# Editing a minibinder against a Mut7-C RNAse domain protein

The target was a Mut7-C RNAse domain-containing protein from unclassified candidate division Zixibacteria.

Target sequence: MKFICDDNLGKLAKYLRVLGYDTLFKSEIEDSELLRIALSDTRIILSRDSKLKTLKSADKIVLIRFYDPVEQLQQVFRELELKPQKNKSFTRCLDCNTELVEISKERCKQRIPPYVFKTQERFLHCGSCDKIFWAGTHVERLFEKLKRFIPD

Starting binder: MTREELEELLEAVYDALMDFFIDHGEGGRGFIEDNEAFLSNFSPEIRKAFRKVAQAKNADEFVDAAEMFIDVLKEELRR

Structure prediction before any mutation:
């Protein structure tokens, strides 16, 4: 399942990427271009713009009703009946949506803060933007928040 | 500090760290301002760890200090 977010949902897009979902974010995108990408790439549109619901592809649009990004994420999971999958987390770069590759912490030691290096075990590299990520306790906390508010 | 206050502080630092990653390194500064007024209520160990976060000079120092602060809070909650 793939998403595209309009220019008001940049943080939501990053949260979805953290959870392993292919999610495009386009700032200042025109509605016609948004629809074209969504249709050609088979993406669900996430938007706060209620006028998009009047279009022919309304079944592929989720109208976001919250301002807080975590509440937005909970809405998406609830409305699309998604469940958080721990094995999909941190499989995508939150900045550029590229698939991440595991890297040994010894190979990236100089790029990791010392306490993080000491205490974290799994590190991930984006080959496109050259950033290092780690799936620490802040990701586990996000999963706990999602599980609490998603109906079974 | 009560257990509830410790849990709220722990949640706040998790949120600050997540905001930092989500907002390209610009998030998390409100955490310092929001909690500085309560610094006298912290135990000496927690106060020391918080000051390391507040004194961070760059992104790497902030992240490192925040992760350390999380572990300090978790240890206090185990007592």
């Amino acid at each position: 399942m793939k998403f595209i977010c309009d220019d008001n949902l940049g943080k939501l897009a990053k949260y979805l990427r953290v959870l392993g979902y292919d999610t495009l974010f386009k700032s200042e995108i025109e509605d016609s271009e948004l629809l074209r990408i969504a249709l050609s790439d088979t993406r669900i549109i996430l938007s706060r713009d209620s006028k998009l619901k009047t279009l022919k592809s309304a079944d592929k649009i989720v109208l976001i009703r919250f301002y807080d990004p975590v509440e937005q994420l909970q809405q998406v999971f609830r409305e699309l009946e998604l469940k958080p999958q721990k094995n999909k987390s941190f499989t995508r770069c939150l900045d550029c949506n590229t698939e991440l590759v595991e890297i040994s912490k010894e190979r990236c030691k100089q790029r990791i803060p010392p306490y993080v290096f000491k205490t974290q075990e799994r590190f991930l590299h984006c080959g496109s933007c050259d950033k290092i990520f780690w799936a620490g306790t802040h990701v586990e906390r996000l999963f706990e928040k999602l599980k609490r508010f998603i109906p079974d | 500090m009560t257990r509830e206050e410790l849990e709220e502080l722990l949640e706040a630092v998790y949120d600050a760290l997540m905001d930092f990653f989500i907002d390209h390194g610009e998030g998390g500064r409100g955490f310092i301002e929001d909690n500085e007024a309560f610094l006298s209520n912290f135990s000496p160990e927690i106060r020391k760890a918080f000051r390391k976060v507040a004194q961070a000079k760059n992104a790497d120092e902030f992240v490192d200090a925040a992760e350390m602060f999380i572990d300090v809070l978790k240890e206090e909650l185990r007592r």

All structures and outcomes here are computed predictions, untested by experiment.

## F to S at position 21, M to T at position 68

With these edits, predicted binding went down. Binder F21 had rested against target W134 and H138, and binder M68 against target Y115. Smaller, polar side chains probably covered these rings poorly, but the variant had no reliable pose, and either edit could have been responsible.

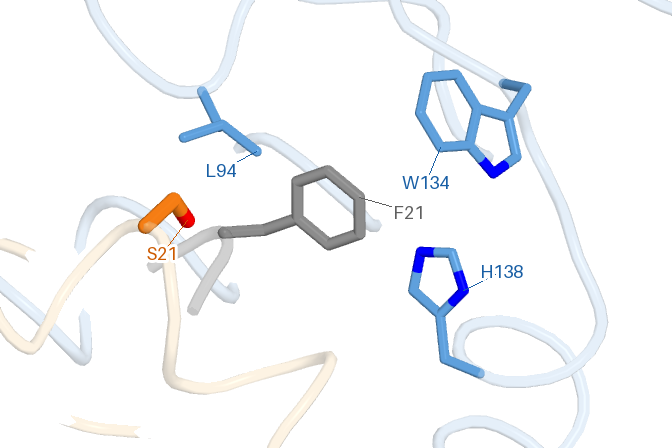
F to S at position 21, overlaid on the earlier pose near target L94, W134 and H138, with the old side chain gray, the new one orange and target residues blue. Dashes in these pictures mark polar contacts in a single prediction; the discussion ignores those that don't recur across predictions.

## L to I at position 17

Predicted affinity decreased relative to the working design, still the starting binder. Binder L17 had only grazed target H138, which does little to explain why the variant could not be placed with confidence.

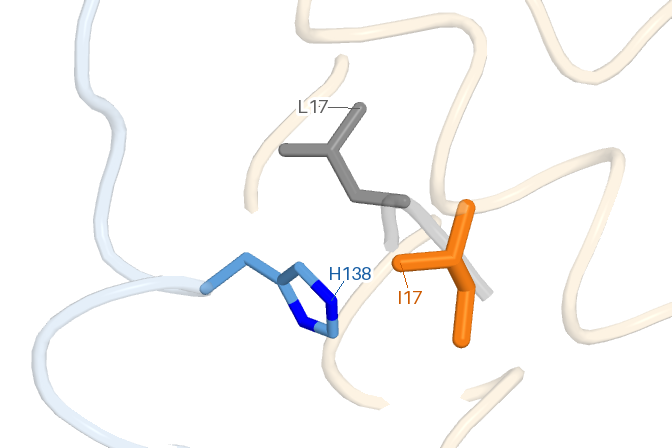
L to I at position 17, beside target H138.

## D to K at position 19, D to P at position 71

This variant was dropped, as it was predicted to bind far worse. Binder D19 had hardly met target Y15, whereas binder D71 lay against target Y115 and hydrogen-bonded to it. Proline cannot make that bond and disrupts helices, making it the likelier cause, although the charge reversal was not tested separately. No dependable pose emerged.

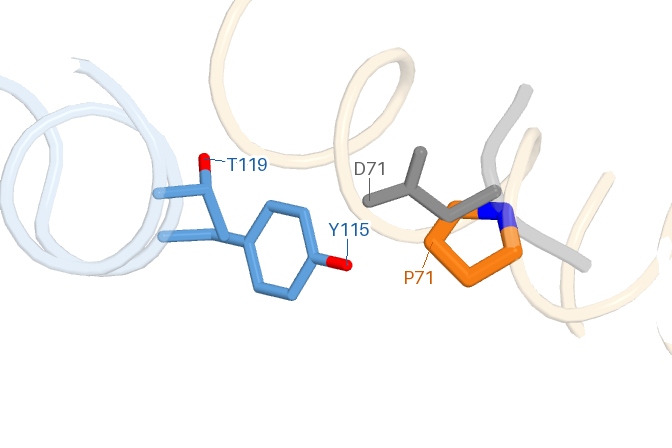
D to P at position 71, overlaid on the earlier pose near target Y115 and T119.

## F to L at position 21

Interaction with the target was predicted to be disfavoured, and the pose was uncertain. Leucine kept the position hydrophobic but removed the ring that had met target W134 and H138. Together with the serine variant, this suggested a need for a broad aromatic face.

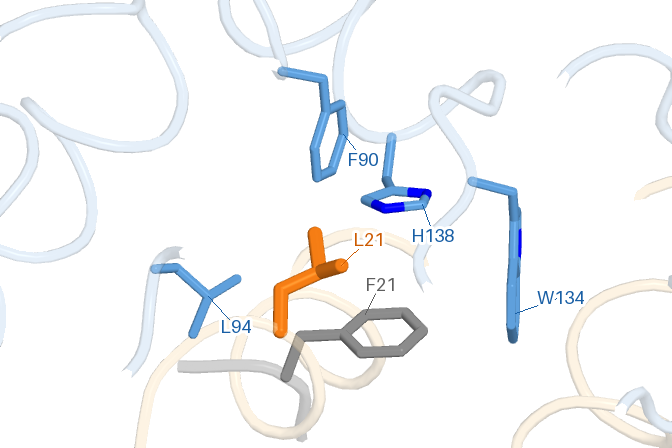
F to L at position 21, overlaid on the earlier pose near target F90, L94, W134 and H138.

## H to G at position 24, F to L at position 69

Modelled binding fell, leaving no trustworthy pose. Glycine removed the loop side chain that had hydrogen-bonded to target K14. Binder F69 had no steady contact with the target, but could have supported the binder's own fold, so either edit might have mattered.

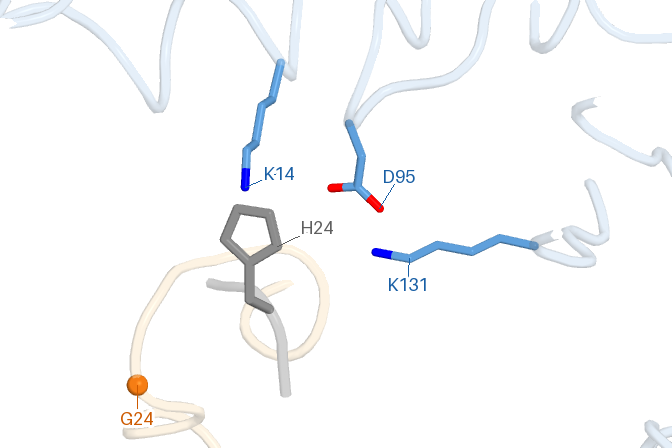
H to G at position 24, overlaid on the earlier pose near target K14, D95 and K131.

## E to M at position 67

Predicted affinity was roughly maintained, and the working design stayed as it was. Binder E67 had lain against target Y115 and V116 and hydrogen-bonded to W134. Methionine kept only the Y115 contact, suggesting that the hydrogen bond was dispensable with a long nonpolar side chain here.

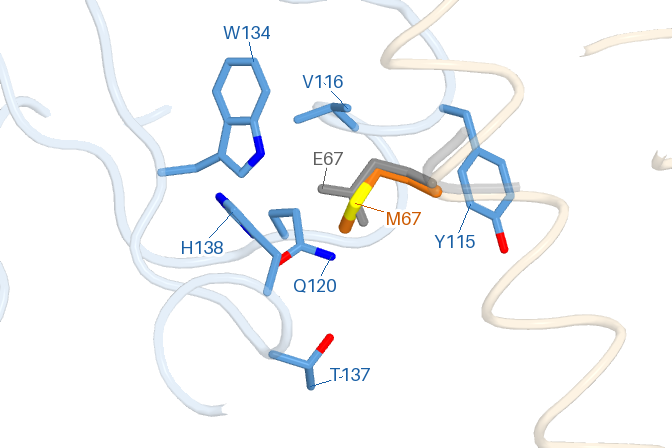
E to M at position 67, near target Y115, V116 and W134.

## M to Y at position 18, I to G at position 22

The pair was discarded, with far weaker predicted binding and no reliable pose. Binder M18 had nestled among target Y15, H138 and L142. Binder I22 had covered target K11, K14 and Y15, with a backbone hydrogen bond to K14. A rigid tyrosine may have crowded the first site, while glycine could have emptied the second and loosened the helix.

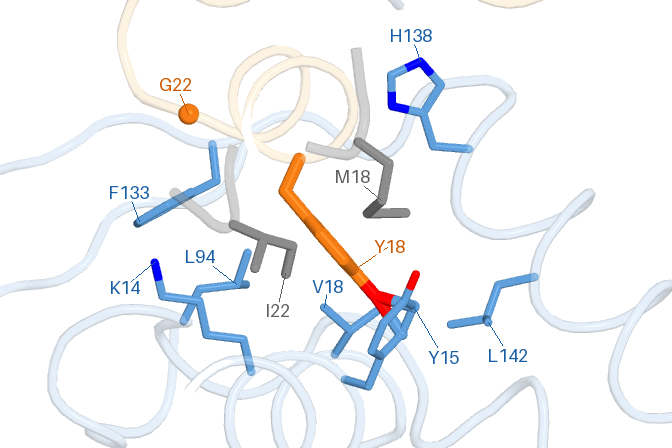
M to Y at position 18 and I to G at position 22, near target K14, Y15, H138 and L142.

## Y to W at position 14, D to L at position 15

In the prediction, interaction was strongly disfavoured and the binder's placement was unclear. Binder Y14 had leaned on target T137 and R141, and binder D15 had formed a salt bridge with target K145. Leucine cannot pair with a charge, and tryptophan may have been too bulky, but their effects could not be separated.

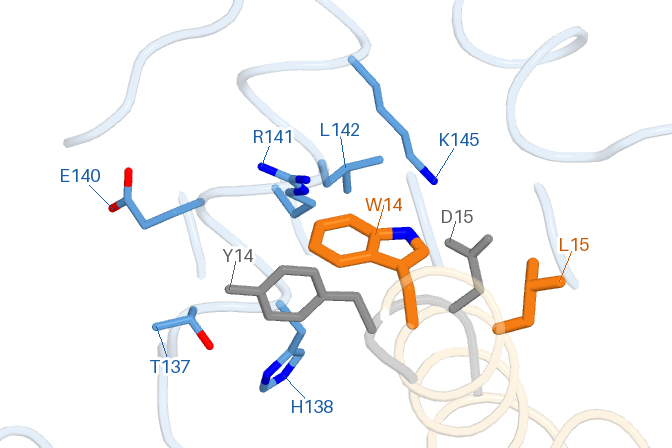
Y to W at position 14 and D to L at position 15, overlaid on the earlier pose near target T137, R141 and K145.

## D to N at position 23, D to W at position 60

Predicted binding went up, and this variant became the working design. Binder position 23 only brushed target K11 before and after. In the fourth helix, binder D60 had touched just target P113, whereas tryptophan spread across R111, I112, P113 and P114. Aromatic rings pack well against proline, a plausible source of the gain, though the edits came together.

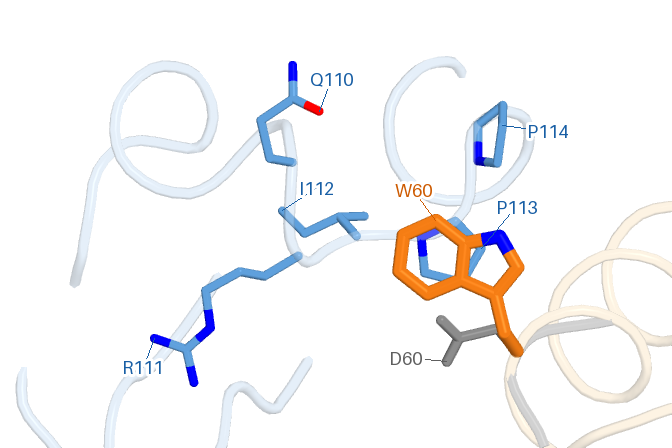
D to W at position 60, beside target R111, I112, P113 and P114.

## D to Y at position 64, D to E at position 71

Computed affinity decreased sharply against the new working design, and no convincing pose remained. Binder D64 had sat against target P113, P114 and Y115 while hydrogen-bonding to the backbone of Y115 and V116. Tyrosine could hardly copy that compact arrangement. The longer glutamate may also have disturbed binder D71's bond to target Y115.

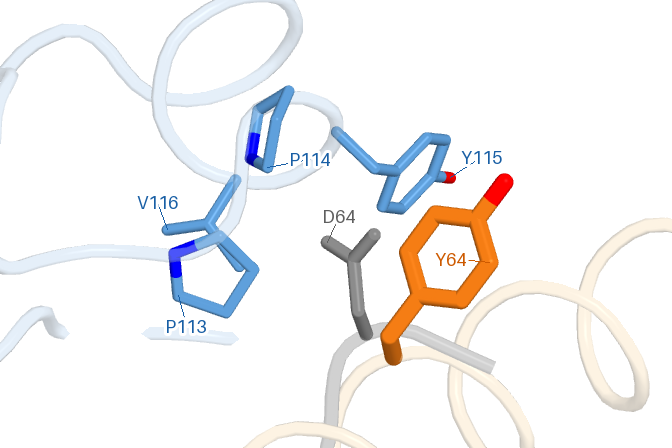
D to Y at position 64, near target P113, P114, Y115 and V116.

## W to I at position 60

This variant was set aside for weaker predicted binding. Isoleucine reached only target P113, giving up R111, I112 and P114. Because this edit came alone, it showed that tryptophan contributed, probably through its breadth as well as its hydrophobicity.

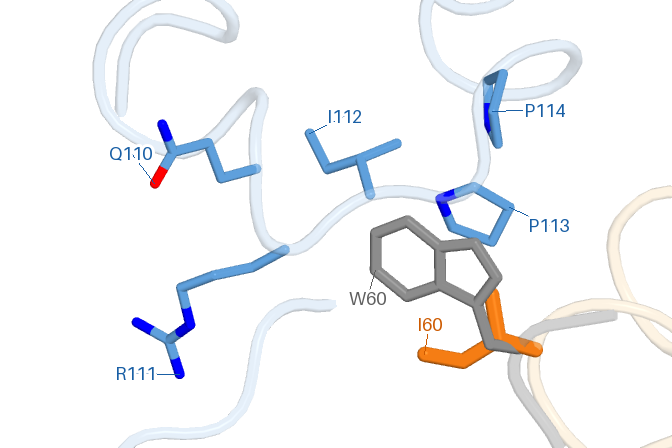
W to I at position 60, beside target R111, I112, P113 and P114.

## W to D at position 60, E to A at position 67

The modelled interaction was heavily disfavoured. Aspartate again touched only target P113, and alanine kept target Y115 but lost V116 and the bond to W134. Binder E11 also stopped packing against target R141. Shortening both side chains probably left too little of the surface covered.

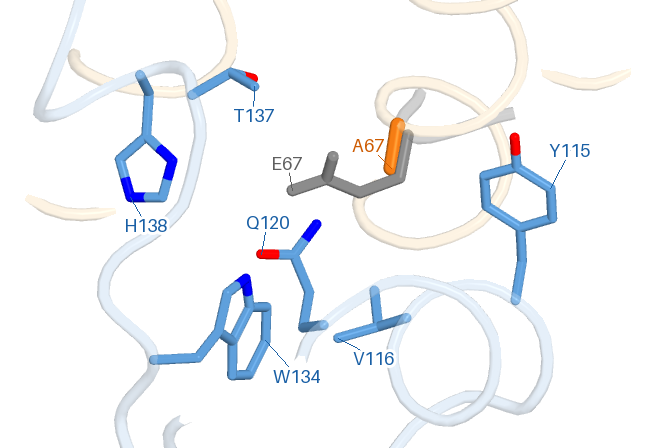
E to A at position 67, near target Y115, V116 and W134.

## V to L at position 63, E to M at position 67

Predicted binding stayed about level, so neither edit was kept. Leucine met target W134 as valine had, while methionine traded glutamate's hydrogen bond for packing across target Y115, V116, W134 and H138. The binder's first helix shifted its contacts too: E11 gained a salt bridge to target R148, while M18 left target H138 and reached L146. Gains and losses may have cancelled.

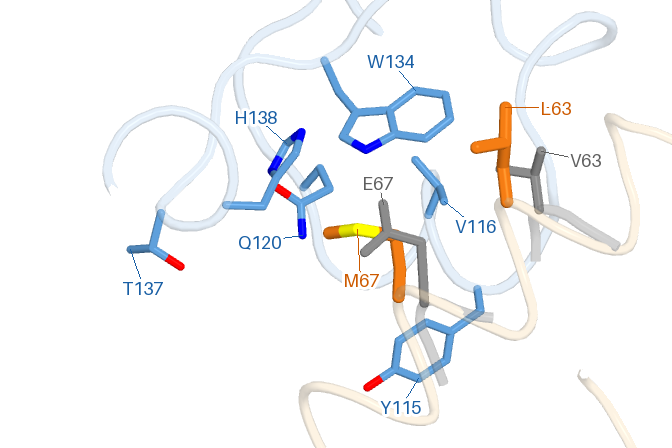
V to L at position 63 and E to M at position 67, near target Y115, V116, W134 and H138.

## E to D at position 11, W to D at position 60

Expected affinity decreased steeply, and the pose became unreliable. Binder E11 had formed salt bridges with target R141 and K145, and aspartate offered the same charge with less reach. The other edit removed the ring covering target R111 through P114. This pair alone could not show which mattered more.

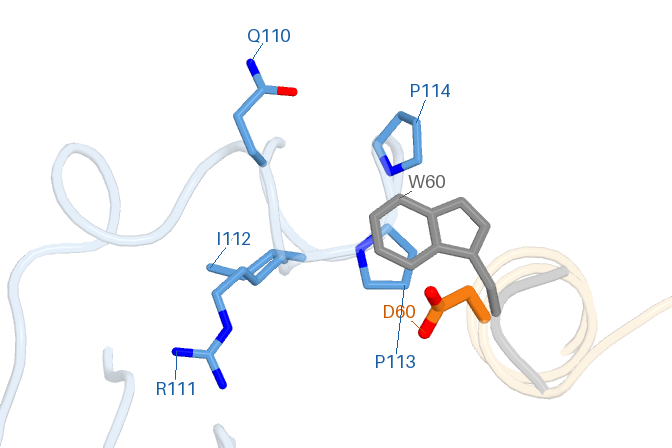
W to D at position 60, overlaid on the earlier pose near target R111, I112, P113 and P114.

## E to D at position 11

This edit brought no clear gain or loss in predicted binding and was not kept. Aspartate held the salt bridge to target R141, but lost the packing against it and the bridge to K145. That tolerance pointed to tryptophan's removal as the main problem in the preceding variant.

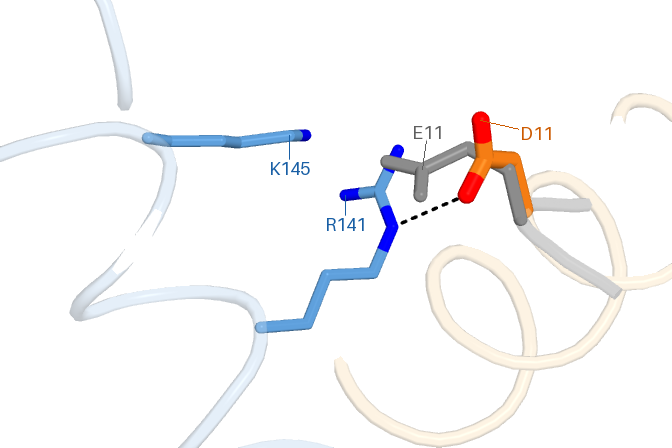
E to D at position 11, beside target R141 and K145.

## D to Q at position 64

The prediction disfavoured interaction with the target. Glutamine kept target P113 and Y115, including the backbone bond to Y115, but lost P114 and the bond to V116. A new contact between binder V63 and target P113 did not compensate. Aspartate's short carboxylate seemed better shaped to accept hydrogen bonds from neighbouring backbone amides.

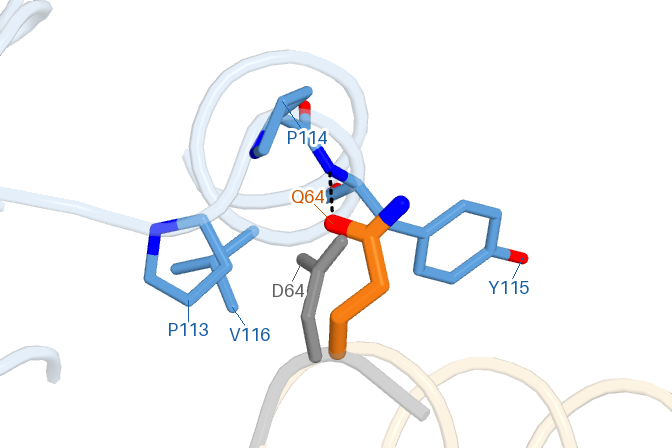
D to Q at position 64, near target P113, P114, Y115 and V116.

## E to M at position 67, I to L at position 70

Modelled binding rose, and both edits entered the working design. Methionine lay against target Y115 and V116 without glutamate's bond to W134, and binder H24 gained contact with target D95. Binder position 70 only skimmed target T137 with either side chain. Methionine had been neutral before, so leucine or the combination may have helped, but the contacts did not settle how.

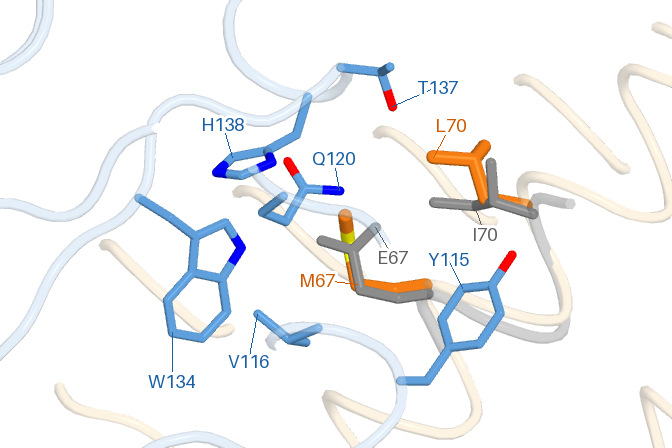
E to M at position 67 and I to L at position 70, near target Y115, V116, W134 and T137.

## L to I at position 17, with N23, W60, M67 and L70 in place

Predicted affinity increased, and the edit was carried forward. Binder L17 by now packed against target H138, as did isoleucine, while binder W60 lost target P114. These contacts did not explain the gain. The same edit had hurt the starting binder, so its effect evidently depended on the rest of the design.

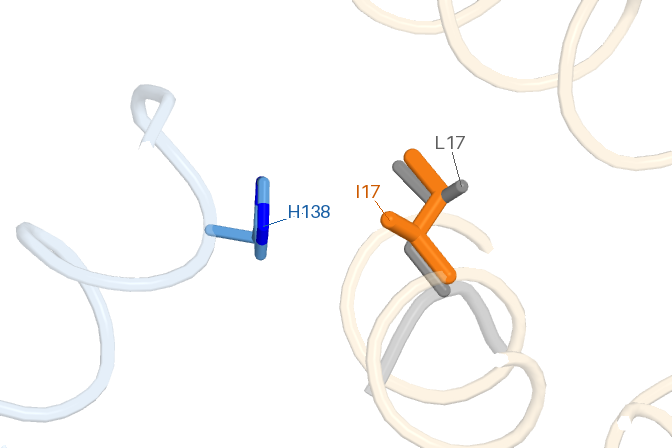
L to I at position 17, beside target H138.

## E to D at position 11, D to G at position 64

This variant was rejected, with far poorer predicted binding. Binder D11 again bridged only to target R141. Glycine lost both hydrogen bonds to the target backbone and merely grazed P113, Y115 and V116. Binder W60 exchanged target R111 for P114, and binder M67 lost target Q120. Since the position 11 edit had been tolerated in an earlier design, glycine was the likelier cause.

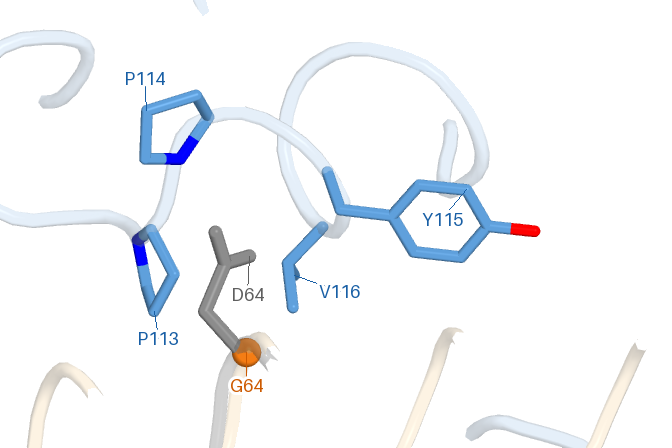
D to G at position 64, near target P113, P114, Y115 and V116.

## What the predictions favor against this target

The best design combined L to I at position 17, D to N at 23, D to W at 60, E to M at 67 and I to L at 70. It was predicted to bind far better than the start, with a confidently modelled interface.

Final binder: MTREELEELLEAVYDAIMDFFINHGEGGRGFIEDNEAFLSNFSPEIRKAFRKVAQAKNAWEFVDAAMMFLDVLKEELRR

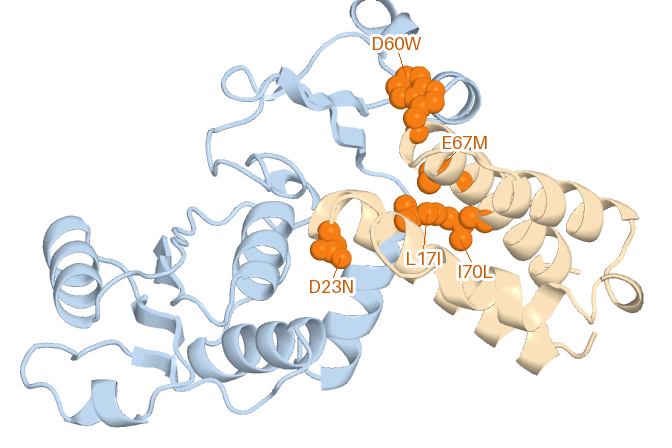
The final complex, with the target pale blue, the binder pale orange and side chains that differ from the start as orange spheres.

Single edits gave the clearest guidance. The predictions favor a broad aromatic at binder position 60 over target R111 to P113, aspartate at 64 to meet the backbone of target Y115 and V116, and phenylalanine at 21 against target F90, F133, W134 and H138. Binder position 11 accepted either acid opposite target R141, and 67 accepted glutamate or methionine beside target Y115. Isoleucine at 17, against target H138, helped only in the later design.

Paired edits gave weaker support for keeping the binder's hydrophobic M18 and I22 around target Y15, its Y14 and acidic D15 facing target R141 and K145, its H24 near target D95, and its M68 and D71 on target Y115.

The predictions argue against shrinking the aromatics at binder positions 21 and 60, replacing the aspartate at 64 and, more tentatively, putting glycine or proline into the contacting helices.